The target is phosphoglycerate mutase from Gordonia.

Target sequence: MQIITAGRAGPNRSVRFGGDAPLDERGRRDIEALAASVAGPVTRCGPEAATRETARLLGGRPDVDDALRTLDVGSWAGSTPEEIDPRDLATFFTDPAARPHGGESVEVFVRRVHAWRDHHDTAMASIVVAMPVAQALLCDDPARYFGIEVRPAAAYLWSRP

Starting minibinder: MRRRRNKSRKEILKELRDYFVELIETVKKIVKFFQGHFDDKEERKEARRRFFKKYVKYMRELFRENGFSEEEFEEFLERVRKR

Backbone model:
């Protein structure tokens, strides 16, 4: 399975949890540059604005799959990290079972994404997803989730072991 | 009456120090989590500086609330900056 991450979205000066911003100008340029090096049409994508636009720019008409939606950050949606209690942020990054925001824990999120992966034919598939979903697809254990490094507008290969 | 746990001043200071170390690591994790929103390494470094300054202000308040002097906080902060 080829996993393509969405291009850069929204303004960089005011990062927010759970945003649904479209691709910005650099995001579009980066995806256009990536298009020369990715093979085959994208068949599925996550539902986020930048994710859908990335898939369109890669020349596909993918099925939008809600099971590939990004991490649900609950009450943190729309908030900057500066607006969140530092103890809750620390808990989020250190305890994969914790839900300080009231949304999905990292543990539940990774299991949701893995359930999708286990129930789909991933051979020869190309998908476009938000970066958190790519991290979940590439990690084998929720405890390792934050250690998985991905970049925007990049392609990764995953194979069933 | 229920027995209340009393912490020594030394124990409280250790807890605040350990918490500040955790917040420094959290700043790194925040910037990494949002890395797709930054143009380059310099923008990420600036974001880390901004979050760090905010958490220094937060920790200064926690030191004060727990009965530590401004001098004690500045001494602690100076050790962190030199490392």

Every structure and effect described here comes from computational prediction, not from measurement.

## Step 1: F33L, Q35K

In the binder's first helix, Phe33 nestles among the target's Phe17, Phe92, Phe93 and Phe146, while Gln35 in the following loop hydrogen-bonds to the target's Val150 backbone. With both substitutions engineered in, the target is predicted to find the binder a looser partner. Leu33 keeps only Phe17 and Phe93, and Lys35 trades the hydrogen bond for a salt bridge to target Glu149. Leucine may be too small for this aromatic cluster, though either change could be responsible.

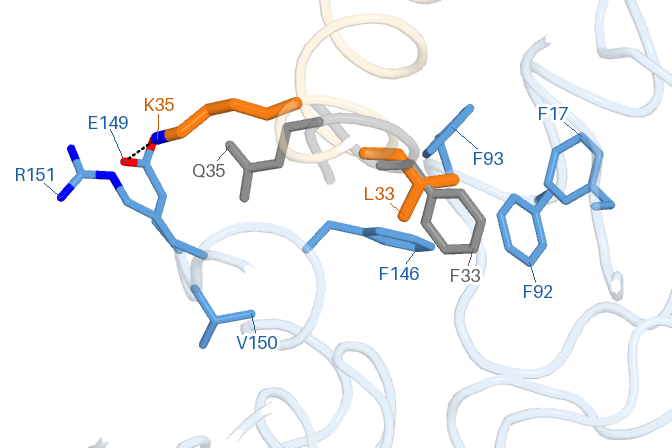
F33L and Q35K beside target Phe17, Phe92, Phe93, Phe146, Glu149 and Val150, with old side chains gray, new ones orange and target residues blue. Here and below, any dashes link polar atoms that lie close in one sampled model; the text counts only contacts that most of the models share.

## Step 2: I30H, F34G, Y55F, Y58D

On the first helix, Ile30 touches target Pro81 and Phe93, and Phe34 covers target Val15, Arg16, Phe17 and Pro81. On the second, Tyr55 and Tyr58 rest against target Pro86. According to the model, these substitutions sharply decrease binding. No reliable bound arrangement emerges, plausibly because so much nonpolar surface is removed at once.

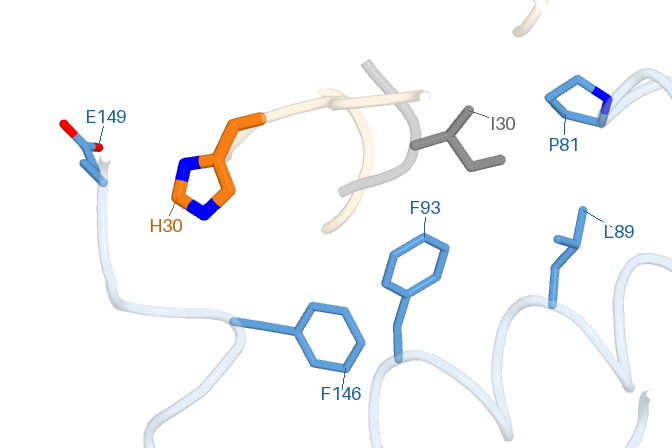
I30H, overlaid on the parent's pose, near target Pro81, Leu89 and Phe93.

## Step 3: F34Y, K54R

Phe34 lies across the target's Val15–Phe17 loop and Pro81, and second-helix Lys54 touches target Glu82. The binder bearing both substitutions falls far below the parent in predicted binding. Arg54 gains a hydrogen bond to the Glu82 backbone, but Tyr34 retains only Val15, and binder Phe33 loses target Phe17 and Phe92. The added hydroxyl may fit poorly here and unseat the neighboring ring.

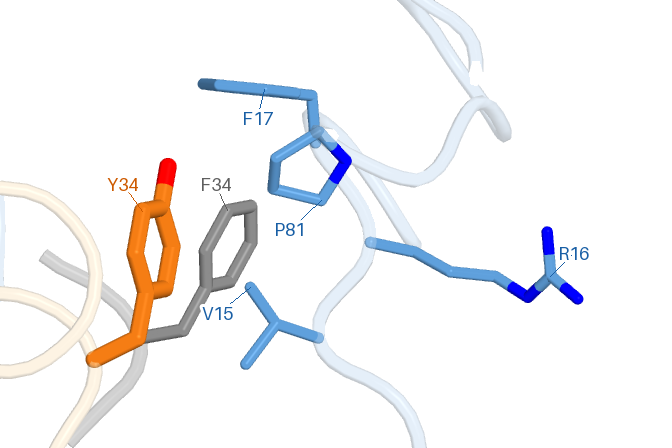
F34Y with target Val15, Arg16, Phe17 and Pro81.

## Step 4: E22Q, F38K

First-helix Glu22 contacts target Ala90, and loop residue Phe38 contacts target Val15. With these substitutions, the modelled binder appears to hold the target less tightly. Gln22 keeps Ala90, whereas Lys38 only grazes target Asn12, Arg13 and Arg151. A positive charge near these arginines is a plausible liability.

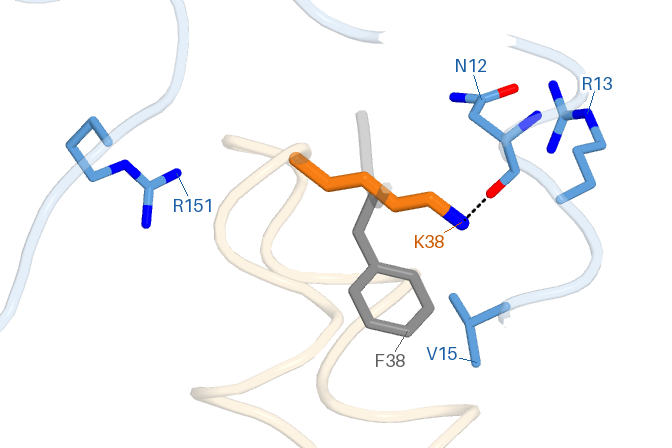
F38K with target Asn12, Arg13, Val15 and Arg151.

## Step 5: Y19L, D39E, Y58H, N66L

First-helix Tyr19 leans on target Arg87 and hydrogen-bonds to its backbone. Loop residue Asp39 forms salt bridges with target Arg8 and Arg26, Tyr58 touches target Pro86, and second-helix Asn66 has no stable contact. Relative to the parent, this variant is predicted to bind worse. Leu19 loses the hydrogen bond, Glu39 keeps a salt bridge only to Arg8, and His58 leaves Pro86. Shrinking the rings at 19 and 58 may contribute.

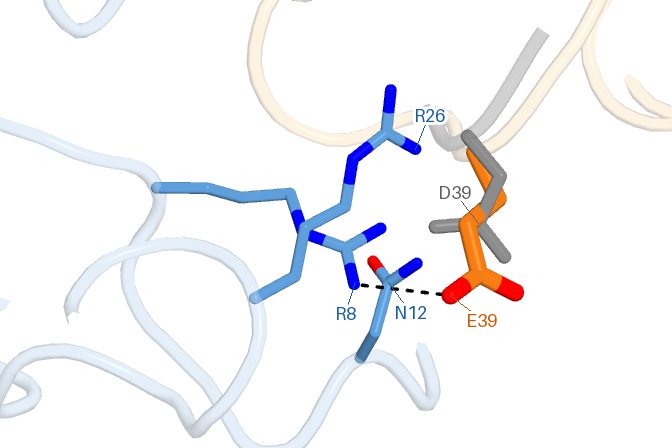
D39E with target Arg8, Asn12 and Arg26.

## Step 6: F34I, F38E, E43L, F51R

Phe34 and Phe38 both touch target Val15. On the second helix, Phe51 meets target Pro81 and Glu82, while Glu43 has no lasting partner. A quick computational pass suggests these substitutions hurt binding badly. The binder shifts position, and although Ile34 keeps the old ring's partners, Glu38 disengages and Arg51 loses Pro81. Charges probably substitute poorly for rings against valine and proline.

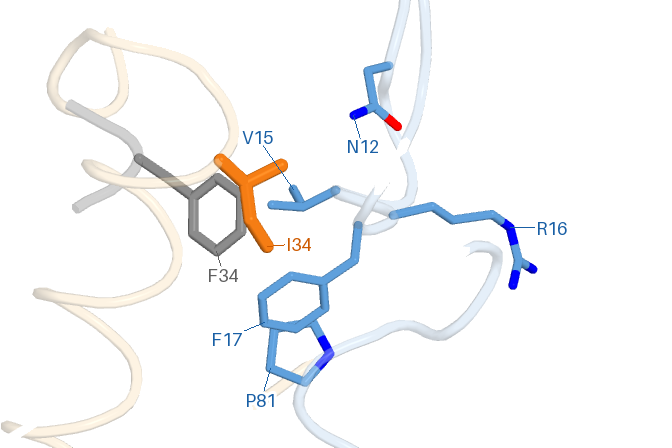
F34I with target Val15, Arg16, Phe17 and Pro81.

## Step 7: Y19F, K54Y

Tyr19 contacts target Arg87 and bonds to its backbone, and Lys54 lies against target Glu82. If both substitutions are introduced, the target is expected to find the binder a tighter partner. Phe19 stays against Arg87 without the hydroxyl. Tyr54 touches Glu82 and hydrogen-bonds to its backbone, while binder Arg50 and Phe51 newly reach target Ser14 and Val15, respectively. The second helix may be better seated, although neither substitution is tested alone. This variant becomes the parent.

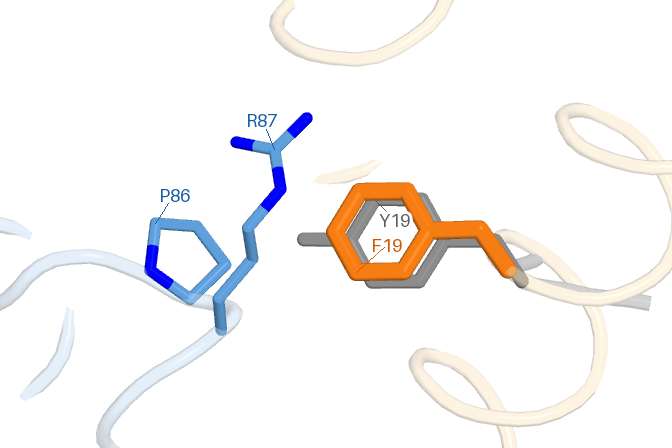
Y19F with target Pro86 and Arg87.

## Step 8: R50Q, Y54H

Second-helix Arg50 bonds to the target's Ser14 backbone and forms a salt bridge with Glu82, which Tyr54 also engages. According to the model, these substitutions leave binding essentially unaffected, so the parent stays. Gln50 disengages, His54 preserves the Glu82 contacts, and binder Tyr55 gains a hydrogen bond to the target's Pro81 backbone. Arg50's polar contacts thus seem dispensable here.

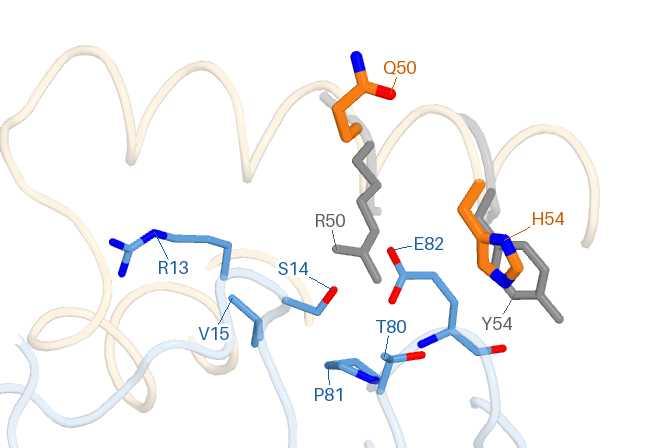
R50Q and Y54H with target Ser14, Pro81 and Glu82.

## Step 9: I30V, L62H

Ile30 touches target Pro81 and Phe93, and second-helix Leu62 just brushes target Arg87. The binder bearing these substitutions is predicted to perform like the parent, and is not adopted. Val30 keeps both partners and adds target Leu89, while His62 makes no stable contact. A smaller hydrophobic side chain apparently suffices at 30.

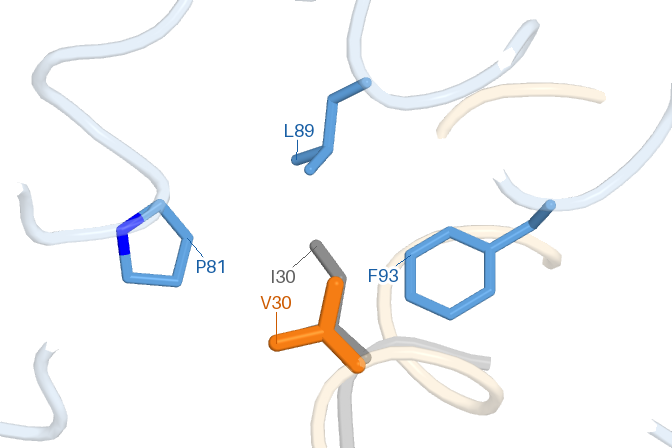
I30V with target Pro81, Leu89 and Phe93.

## Step 10: F34V, Y58R

Phe34 covers target Val15–Phe17, and Tyr58 touches target Pro86 and, in this parent, hydrogen-bonds to Arg87. With these substitutions, the binder appears in the model to bind less tightly. Val34 keeps the same partners, but Arg58 hardly reaches Pro86, and binder Lys32 and Phe33 lose their hold on target Phe146. Reduced bulk at 34 or a positive charge near Arg87 could explain the decline.

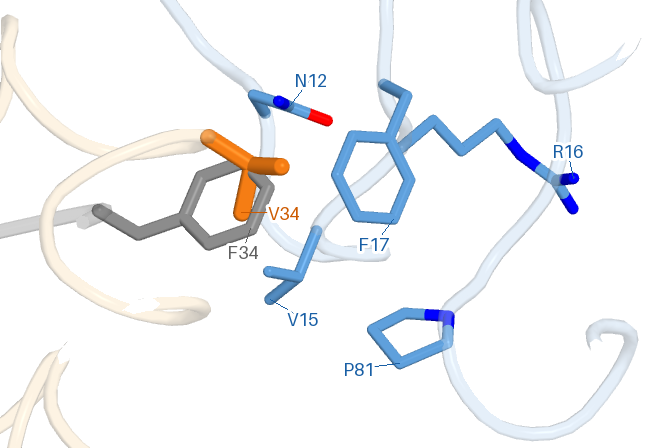
F34V with target Val15, Arg16 and Phe17.

## Step 11: F19L, R50K, Y54R, Y58R

Phe19 rests on target Arg87, Arg50 links target Ser14 and Glu82, Tyr54 engages Glu82, and Tyr58 spans target Pro86 and Arg87. Relative to the parent, this variant is predicted to bind far worse. Leu19 touches Pro86 and Arg87, and Arg54 forms a salt bridge with Glu82, but Lys50 disengages and Arg58 only skims Pro86. Since step 8 tolerates losing Arg50's contacts, the missing aromatic rings are the likelier cause.

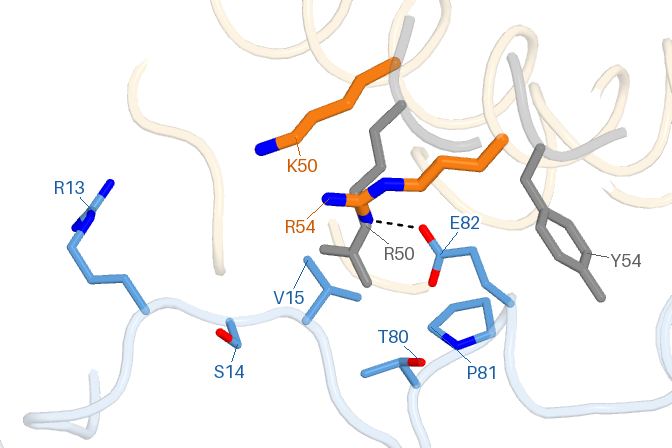
R50K and Y54R with target Ser14, Pro81 and Glu82.

## Step 12: E22L, H37Q

Glu22 touches target Ala90, and loop residue His37 now sits against target Asn12. On a quick computational pass, the pair seems binding-neutral, and the parent is retained. Leu22 keeps Ala90, and Gln37 adds a hydrogen bond to Asn12. That bond may do little more than replace one to water.

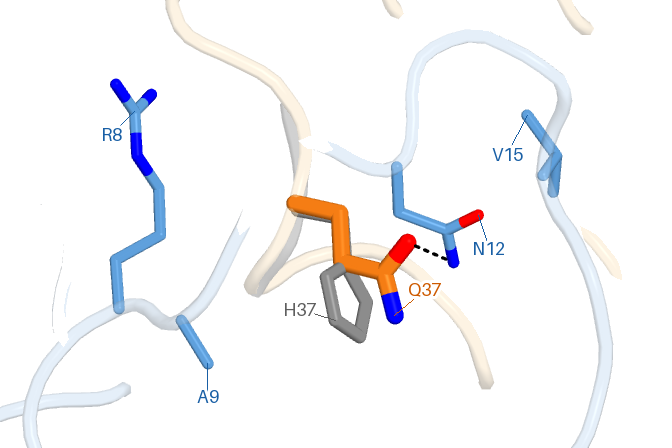
H37Q with target Arg8, Ala9, Asn12 and Val15.

## Step 13: K32Q, H37Q, D39E, Y55F

First-helix Lys32 bonds to the target's Phe146 backbone and forms a salt bridge with Glu149. His37 touches target Asn12, Asp39 pairs with target Arg8 and Arg26, and Tyr55 meets target Pro86. If all these substitutions go in, the target is predicted to find the binder a tighter partner.

Gln32 makes only glancing contact, Gln37 hydrogen-bonds to Asn12, and Glu39 engages both arginines through backbone hydrogen bonds instead of salt bridges. Phe55 extends to target Leu89, as does binder Ile30, and binder Gln35 reaches target Met131. Better nonpolar packing may outweigh the lost salt bridges, but no single substitution can be credited. This variant becomes the parent.

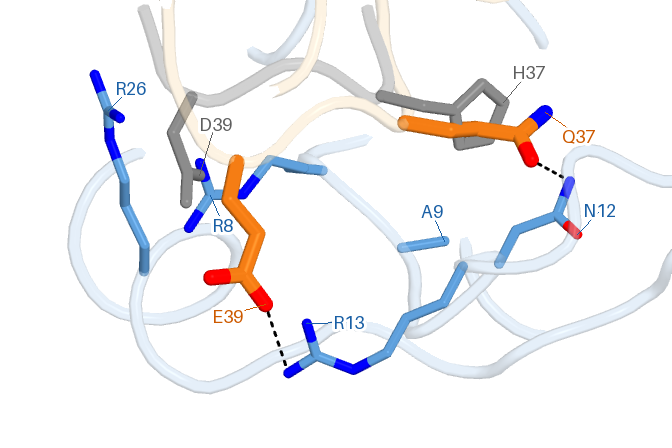
D39E and H37Q with target Arg8, Asn12 and Arg26.

## Step 14: R3L, I30M

Arg3, near the binder's N-terminus, has no stable contact, while Ile30 touches target Pro81, Leu89 and Phe93. According to the model, these substitutions leave binding about the same, and they are not kept. Leu3 stays unengaged and Met30 retains isoleucine's partners, suggesting that this site accepts varied aliphatic shapes.

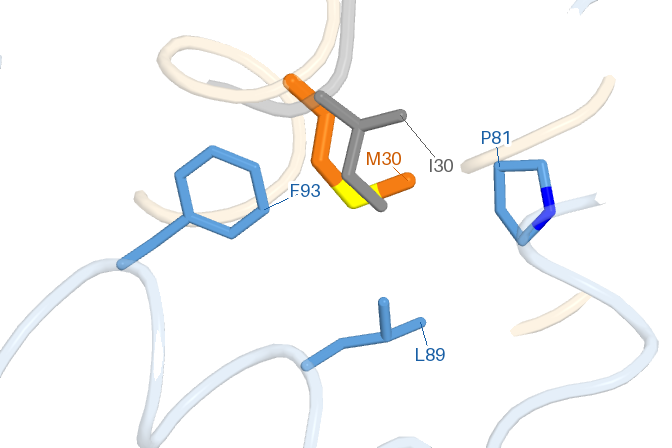
I30M with target Pro81, Leu89 and Phe93.

## Step 15: E22L, I30M

Glu22 rests against target Ala90, and Ile30 against target Pro81, Leu89 and Phe93. The binder bearing both substitutions matches the parent in predicted binding, so the parent stands. Met30 keeps its partners, and Leu22 additionally reaches target Thr94. Extra nonpolar surface at 22 seems to offer little.

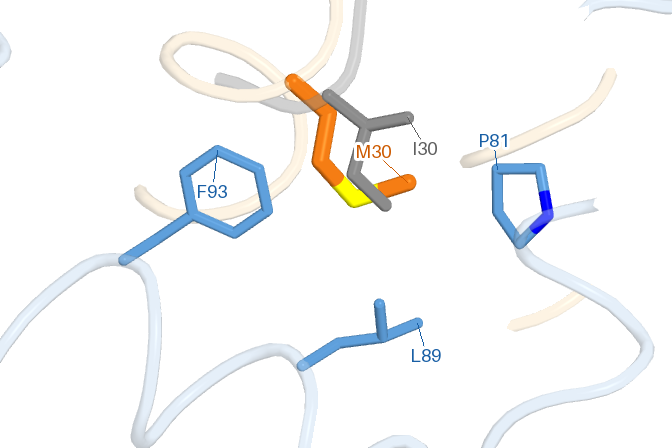
I30M beside target Pro81, Leu89 and Phe93.

## Final design

The best design comes from step 13 and carries Y19F, K32Q, H37Q, D39E, K54Y and Y55F. It has a confidently modelled interface and is predicted to bind far better than the starting binder.

Final sequence: MRRRRNKSRKEILKELRDFFVELIETVKKIVQFFQGQFEDKEERKEARRRFFKYFVKYMRELFRENGFSEEEFEEFLERVRKR

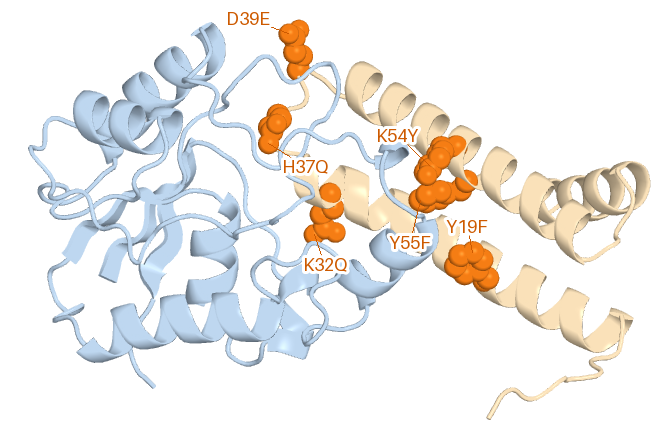
The final complex, with the target pale blue, the binder pale orange and side chains that differ from the start as orange spheres.

## What the predictions favor

The predictions favor a largely aromatic binding face. On the binder's first helix, that means phenylalanine at 33 against target Phe17, Leu71, Phe92 and Phe93, phenylalanine at 34 over target Val15–Phe17, and isoleucine, valine or methionine at 30 beside target Pro81, Leu89 and Phe93. Rings at binder positions 19, 51, 54, 55 and 58 line the target's Pro81–Leu89 stretch, with tyrosines at 54 and 58 also supplying hydrogen bonds.

In the binder's loop, polar Gln35, Gln37 and Glu39 meet target Val150, Asn12 and the Arg8/Arg26 pair, respectively. Position 22 accepts glutamate or leucine, and the salt bridges at 32, 39 and 50 appear expendable.

The predictions argue against replacing Phe34, shrinking the rings at 19 or 33, and putting charged residues at 38, 51 or 58. Each of these comes with other substitutions, so the overall preference for retaining rings is firmer than the case for any single position.